Q: The target is PTS glucose transporter subunit IIA from Erysipelotrichaceae.

Target sequence: MLNLFKKEIQICSPVAGRTQNIESVNDPMFSQKMMGDGIAISPSEGKFYAVESGVLSAFFPTMHAYGITCDNGVEILVHLGIDTVNANGNGFTSTKKQGDRIEKGDLIITVDLDNLKQTYDMTTMVVITNLNNKTIIKKNIDQNVTHSDTILTLK

Starting minibinder: MKKYTEEEYKEKLEKFKAFKKKKTEGYSEEEKEKFFERLNNIVKMYFMFSMGFESVEEILEELEK

A: The complexes discussed here are models, and every binding outcome is predicted from them rather than measured.

Q: What happens when the binder takes Y to H at position 4 and I to L at position 42?

A: The variant ranks higher and becomes the running best. In the binder's second helix, L42 rests against target M29, F30 and M35, as isoleucine did. H4, in a loop, loses tyrosine's hydrogen bond to target E75, while binder K12 gains one to the target backbone at M34. Leucine may fit the hydrophobic patch better, but the two effects cannot be separated.

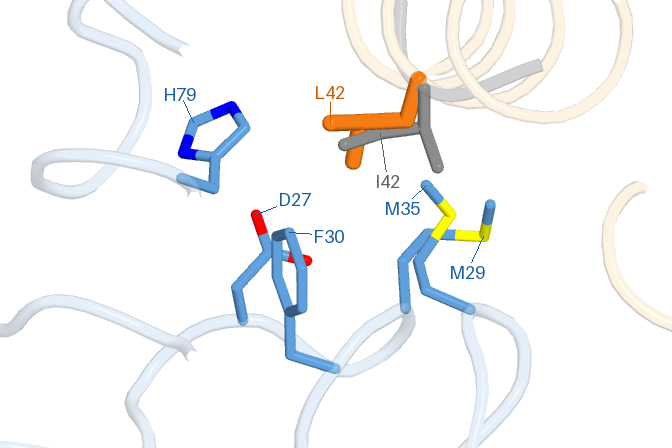
I to L at position 42 beside target M29, F30 and M35, with the old side chain gray, the new one orange and target residues blue. Each close-up shows one of several predicted models, with close polar atoms joined by dashes; a bond that most other predictions lack is treated as absent in the text.

Q: What about F to Y at position 19, R to N at 38, Y to F at 46 and S to D at 50?

A: This ranks far lower, with no reliable binding mode. In the running best, F19 lies on target P28, M29, Q32 and M34, and R38 forms salt bridges with target D27 and D83. Asparagine cannot supply that positive charge, and D50 would put an acid near target E75. Either could hurt, as could the other substitutions.

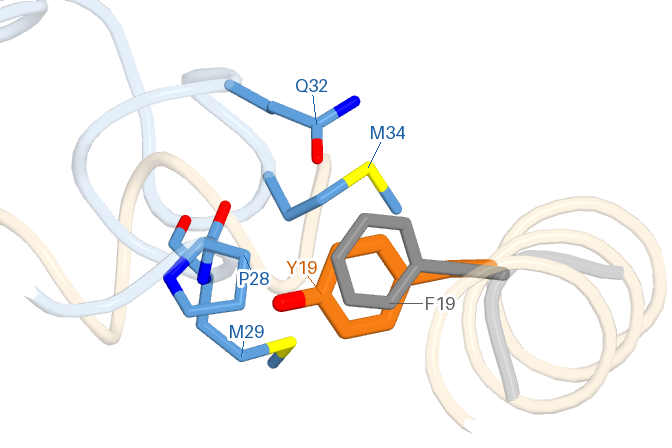
F to Y at position 19, overlaid on the earlier pose, with target P28, M29, Q32 and M34.

Q: How does K to Q at position 23 fare?

A: It ranks higher and is carried forward. Glutamine, in the first helix, touches target P28 just as lysine did, while binder Y46 loses contact with target T129. A neutral side chain seems to suit this spot, though the contacts do not show why.

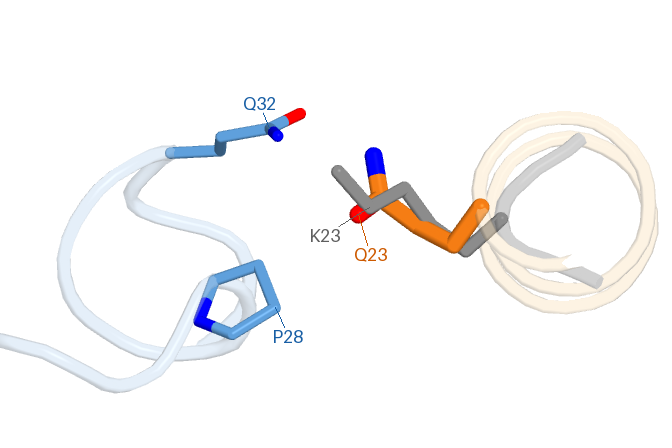
K to Q at position 23, near target P28 and Q32.

Q: And E to K at position 33 with L to P at 42?

A: The pair ranks far lower, and the model cannot place the binder with confidence. E33 has no stable target contact to lose, whereas L42 covers target M29, F30 and M35. Proline lacks a backbone NH and tends to disrupt helices, making it the likelier cause.

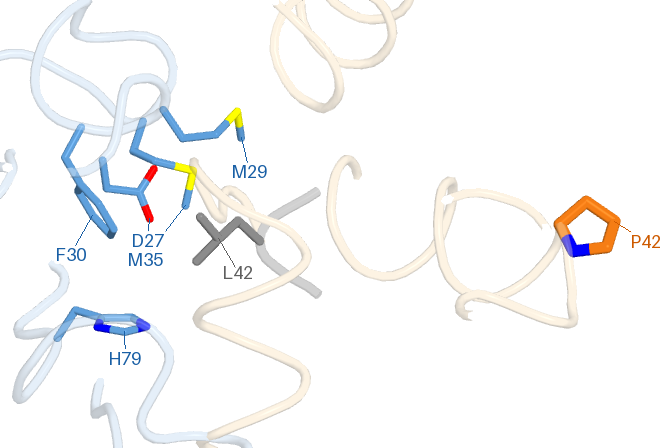
L to P at position 42, overlaid on the earlier pose, with target M29, F30 and M35.

Q: What comes of K to H at position 3, F to Y at 16, L to K at 39 and L to F at 42?

A: The result ranks far lower, without a dependable pose. Binder F16, L39 and L42 all touch target M29 in the running best. The variant brings a hydroxyl, a charge and a bulky ring around that methionine, which plausibly spoils a close hydrophobic fit.

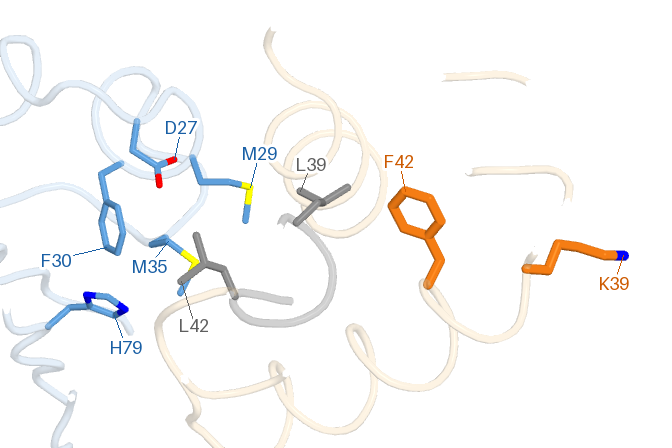
L to F at position 42 and L to K at 39, overlaid on the earlier pose, around target M29, F30 and M35.

Q: Suppose position 3 goes from K to Y, and position 16 from F to W?

A: That variant ranks lower. Neither residue at position 3 holds a steady contact. F16 lies against target M29 and M34, but tryptophan shifts to M34 and M35. Leaving M29 may be the cost of the larger ring, although the change at position 3 could contribute.

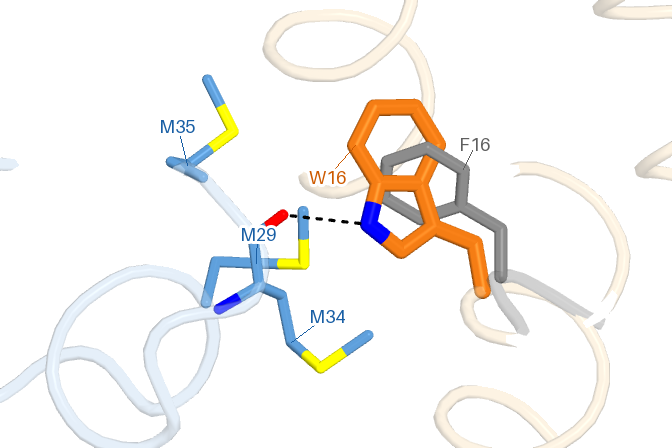
F to W at position 16, with target M29, M34 and M35.

Q: What of F to W at position 16, Q to K at 23, N to H at 41 and F to T at 49?

A: Together they rank far lower, and no convincing pose emerges. Binder F49 normally sits on the target's strands, touching A58, G67, I68, E75, I76, L77 and T129. Threonine is probably too small to cover that surface. However, the variant also undoes the helpful glutamine and alters F16 and N41, which grazes target V85, so the blame may be shared.

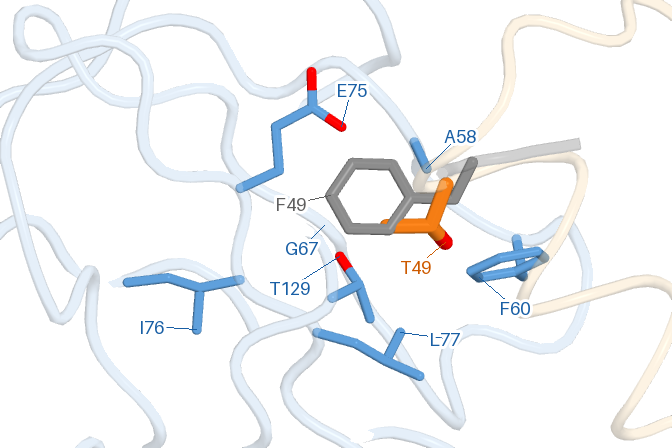
F to T at position 49, with target A58, G67, L77 and T129.

Q: How about F to Q at position 16 and M to V at 45?

A: These rank far lower, leaving the binder's placement uncertain. Glutamine removes the ring that meets target M29 and M34. Binder M45 reaches target F60, H64, A65, L77 and H79, and valine is shorter and less suited to a helix. Both losses are plausible causes.

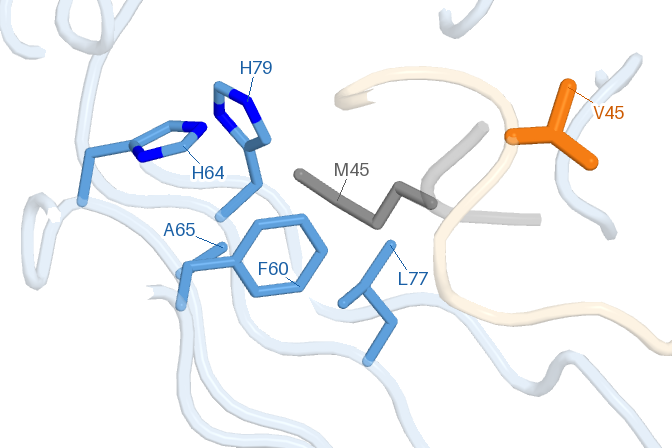
M to V at position 45, with target F60, H64, A65, L77 and H79.

Q: What do R to Y at position 38 and L to V at 42 do?

A: They rank far lower. Tyrosine makes hydrogen bonds to target D27 and the backbone of M29, but the salt bridges to D27 and D83 are gone. Valine keeps target M29 and M35 yet no longer reaches F30. The new hydrogen bonds apparently do not make up for the lost charge pairing and thinner packing.

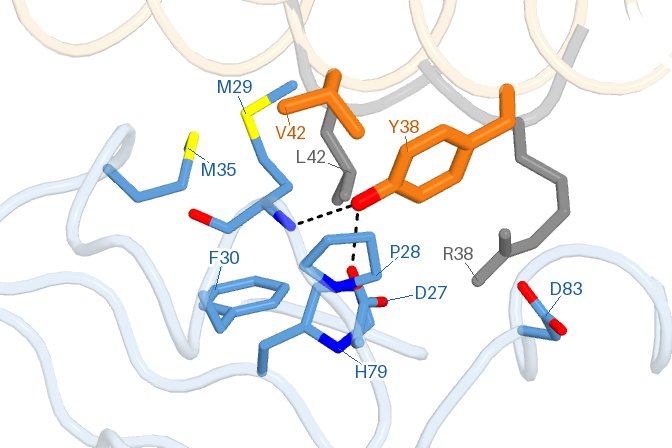
R to Y at position 38 and L to V at 42, with target D27, M29, F30, M35 and D83.

Q: And R to L at position 38 with F to L at 49?

A: This combination ranks far lower and yields no trustworthy pose. Leucine at 38 offers no charge to target D27 and D83, and at 49 it replaces the broad ring lying on the target's strands. Both sites may suffer.

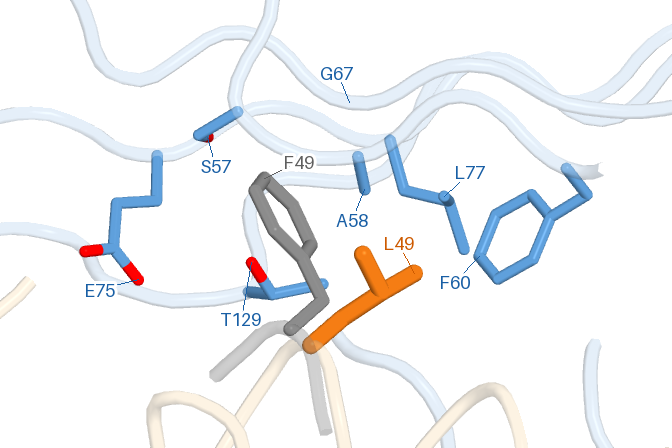
F to L at position 49, overlaid on the earlier pose, with target A58, G67, L77 and T129.

Q: What follows from K to A at position 2, K to E at 15, L to A at 39 and S to M at 50?

A: A variant that ranks higher, so all four stay in the running best. A39 still touches target M29, E15 only brushes target M34 as lysine did, and position 2 remains out of steady contact. M50 gives up serine's hydrogen bond to the target backbone at T129. Elsewhere, binder H4 and Q23 gain hydrogen bonds to target E75 and Q32 respectively, and binder F16 reaches target M35. The smaller alanine may let the helices settle differently, but no substitution can be credited alone.

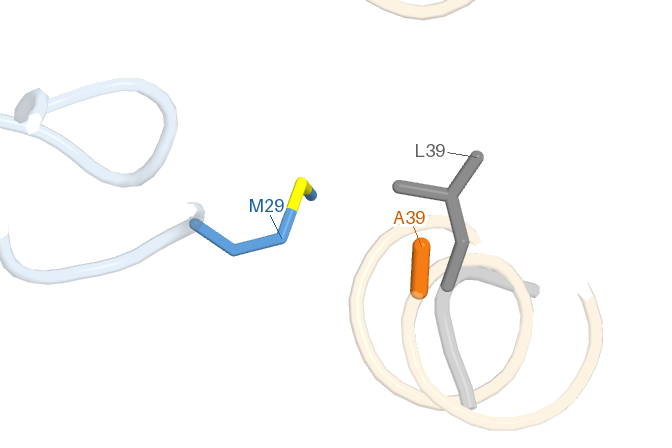
L to A at position 39, beside target M29.

Q: How do F to N at position 19 and R to N at 38 compare?

A: They rank far lower, with no well-defined complex. The binder gives up both the ring over target P28, M29, Q32 and M34 and the charge facing D27 and D83. A short, neutral amide is probably a poor replacement for either.

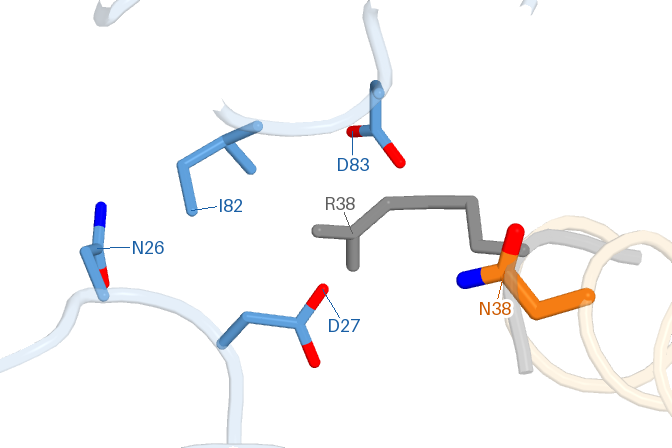
R to N at position 38, overlaid on the earlier pose, with target D27 and D83.

Q: What about M to E at position 45 and S to Y at 55?

A: The pair ranks higher and joins the running best. Methionine lay against target F60 and H79; glutamate keeps the F60 contact and forms hydrogen bonds with target H64 and H79. Histidines can donate hydrogen bonds to a carboxylate, which likely explains the gain. Position 55, in the third helix, has no stable contact before or after, but an indirect effect is possible, and binder F53 now touches target A58.

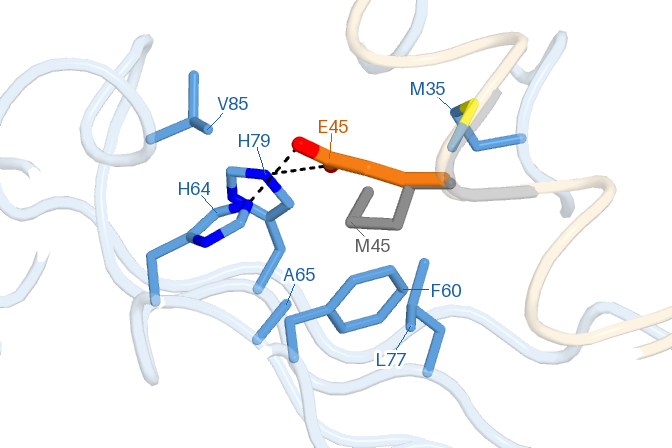
M to E at position 45, with target F60, H64 and H79.

Q: And A to M at position 39 with F to L at 49?

A: This one ranks far lower. M39 touches target M29, as alanine did. L49 retains target A58, G67, L77 and T129 but loses I68, E75 and I76, and binder F53 slips off A58. Poorer coverage of the strands is a likely reason, though the added bulk at 39 may also matter.

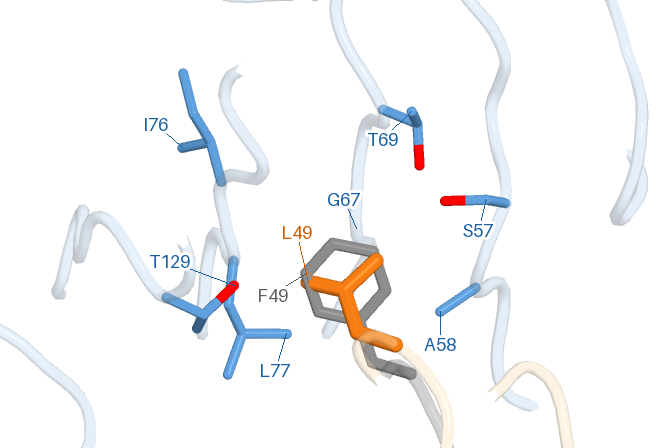
F to L at position 49, with target A58, G67, I76, L77 and T129.

Q: What does R to E at position 38 do?

A: It ranks lower. The salt bridges to target D27 and D83 disappear, and glutamate puts a negative charge near D83. As a lone substitution, it gives direct support to the idea that this acidic patch prefers a positive partner.

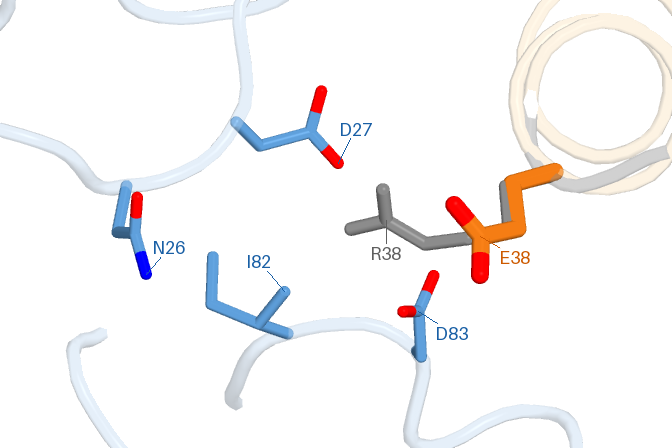
R to E at position 38, with target D27 and D83.

Q: How does F to M at position 53 turn out?

A: The variant ranks lower. Phenylalanine, in the third helix, rests on target A58, F60 and Q98, whereas methionine makes no lasting contact. A rigid ring seems to hold this surface better than a flexible chain.

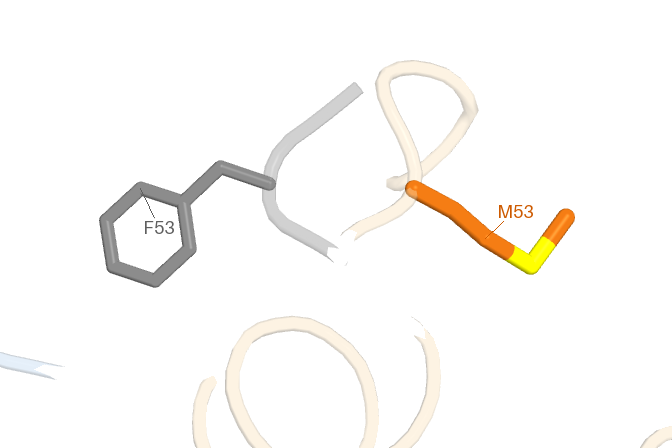
F to M at position 53, with the old binder overlaid on the new pose and no target residue near enough to draw.

Q: Which design is best overall?

A: The one that gained E45 and Y55, on top of A2, H4, E15, Q23, A39, L42 and M50. It ranks far higher than the start, and its interface is predicted with confidence.

Its sequence: MAKHTEEEYKEKLEEFKAFKKKQTEGYSEEEKEKFFERANNLVKEYFMFMMGFEYVEEILEELEK

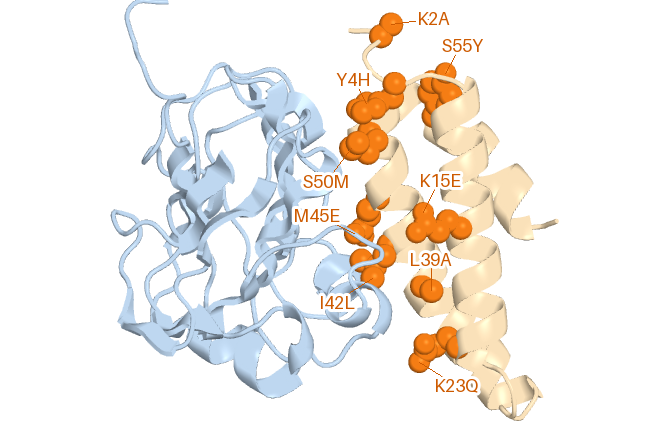
The whole final complex, with the target pale blue, the binder pale orange and side chains that differ from the start as orange spheres.

Q: What does this target want from a binder?

A: The predictions favor hydrophobic cover for target P28, M29, F30, M34 and M35, supplied by binder F16, F19 and L42, with a small alanine accepted at 39. On the target's strands they favor aromatic rings, binder F49 over G67 and L77 and F53 beside A58 and F60. Polar partners complete the interface: binder R38 for target D27 and D83, E45 for target H64 and H79, and a neutral Q23 near target Q32.

They argue against an acid at 38 and methionine at 53, each tested alone. From combined substitutions, and so less certainly, they also argue against neutral residues at 38, smaller side chains at 49, replacing the phenylalanines at 16 and 19, valine at 45, and proline, valine or phenylalanine at 42.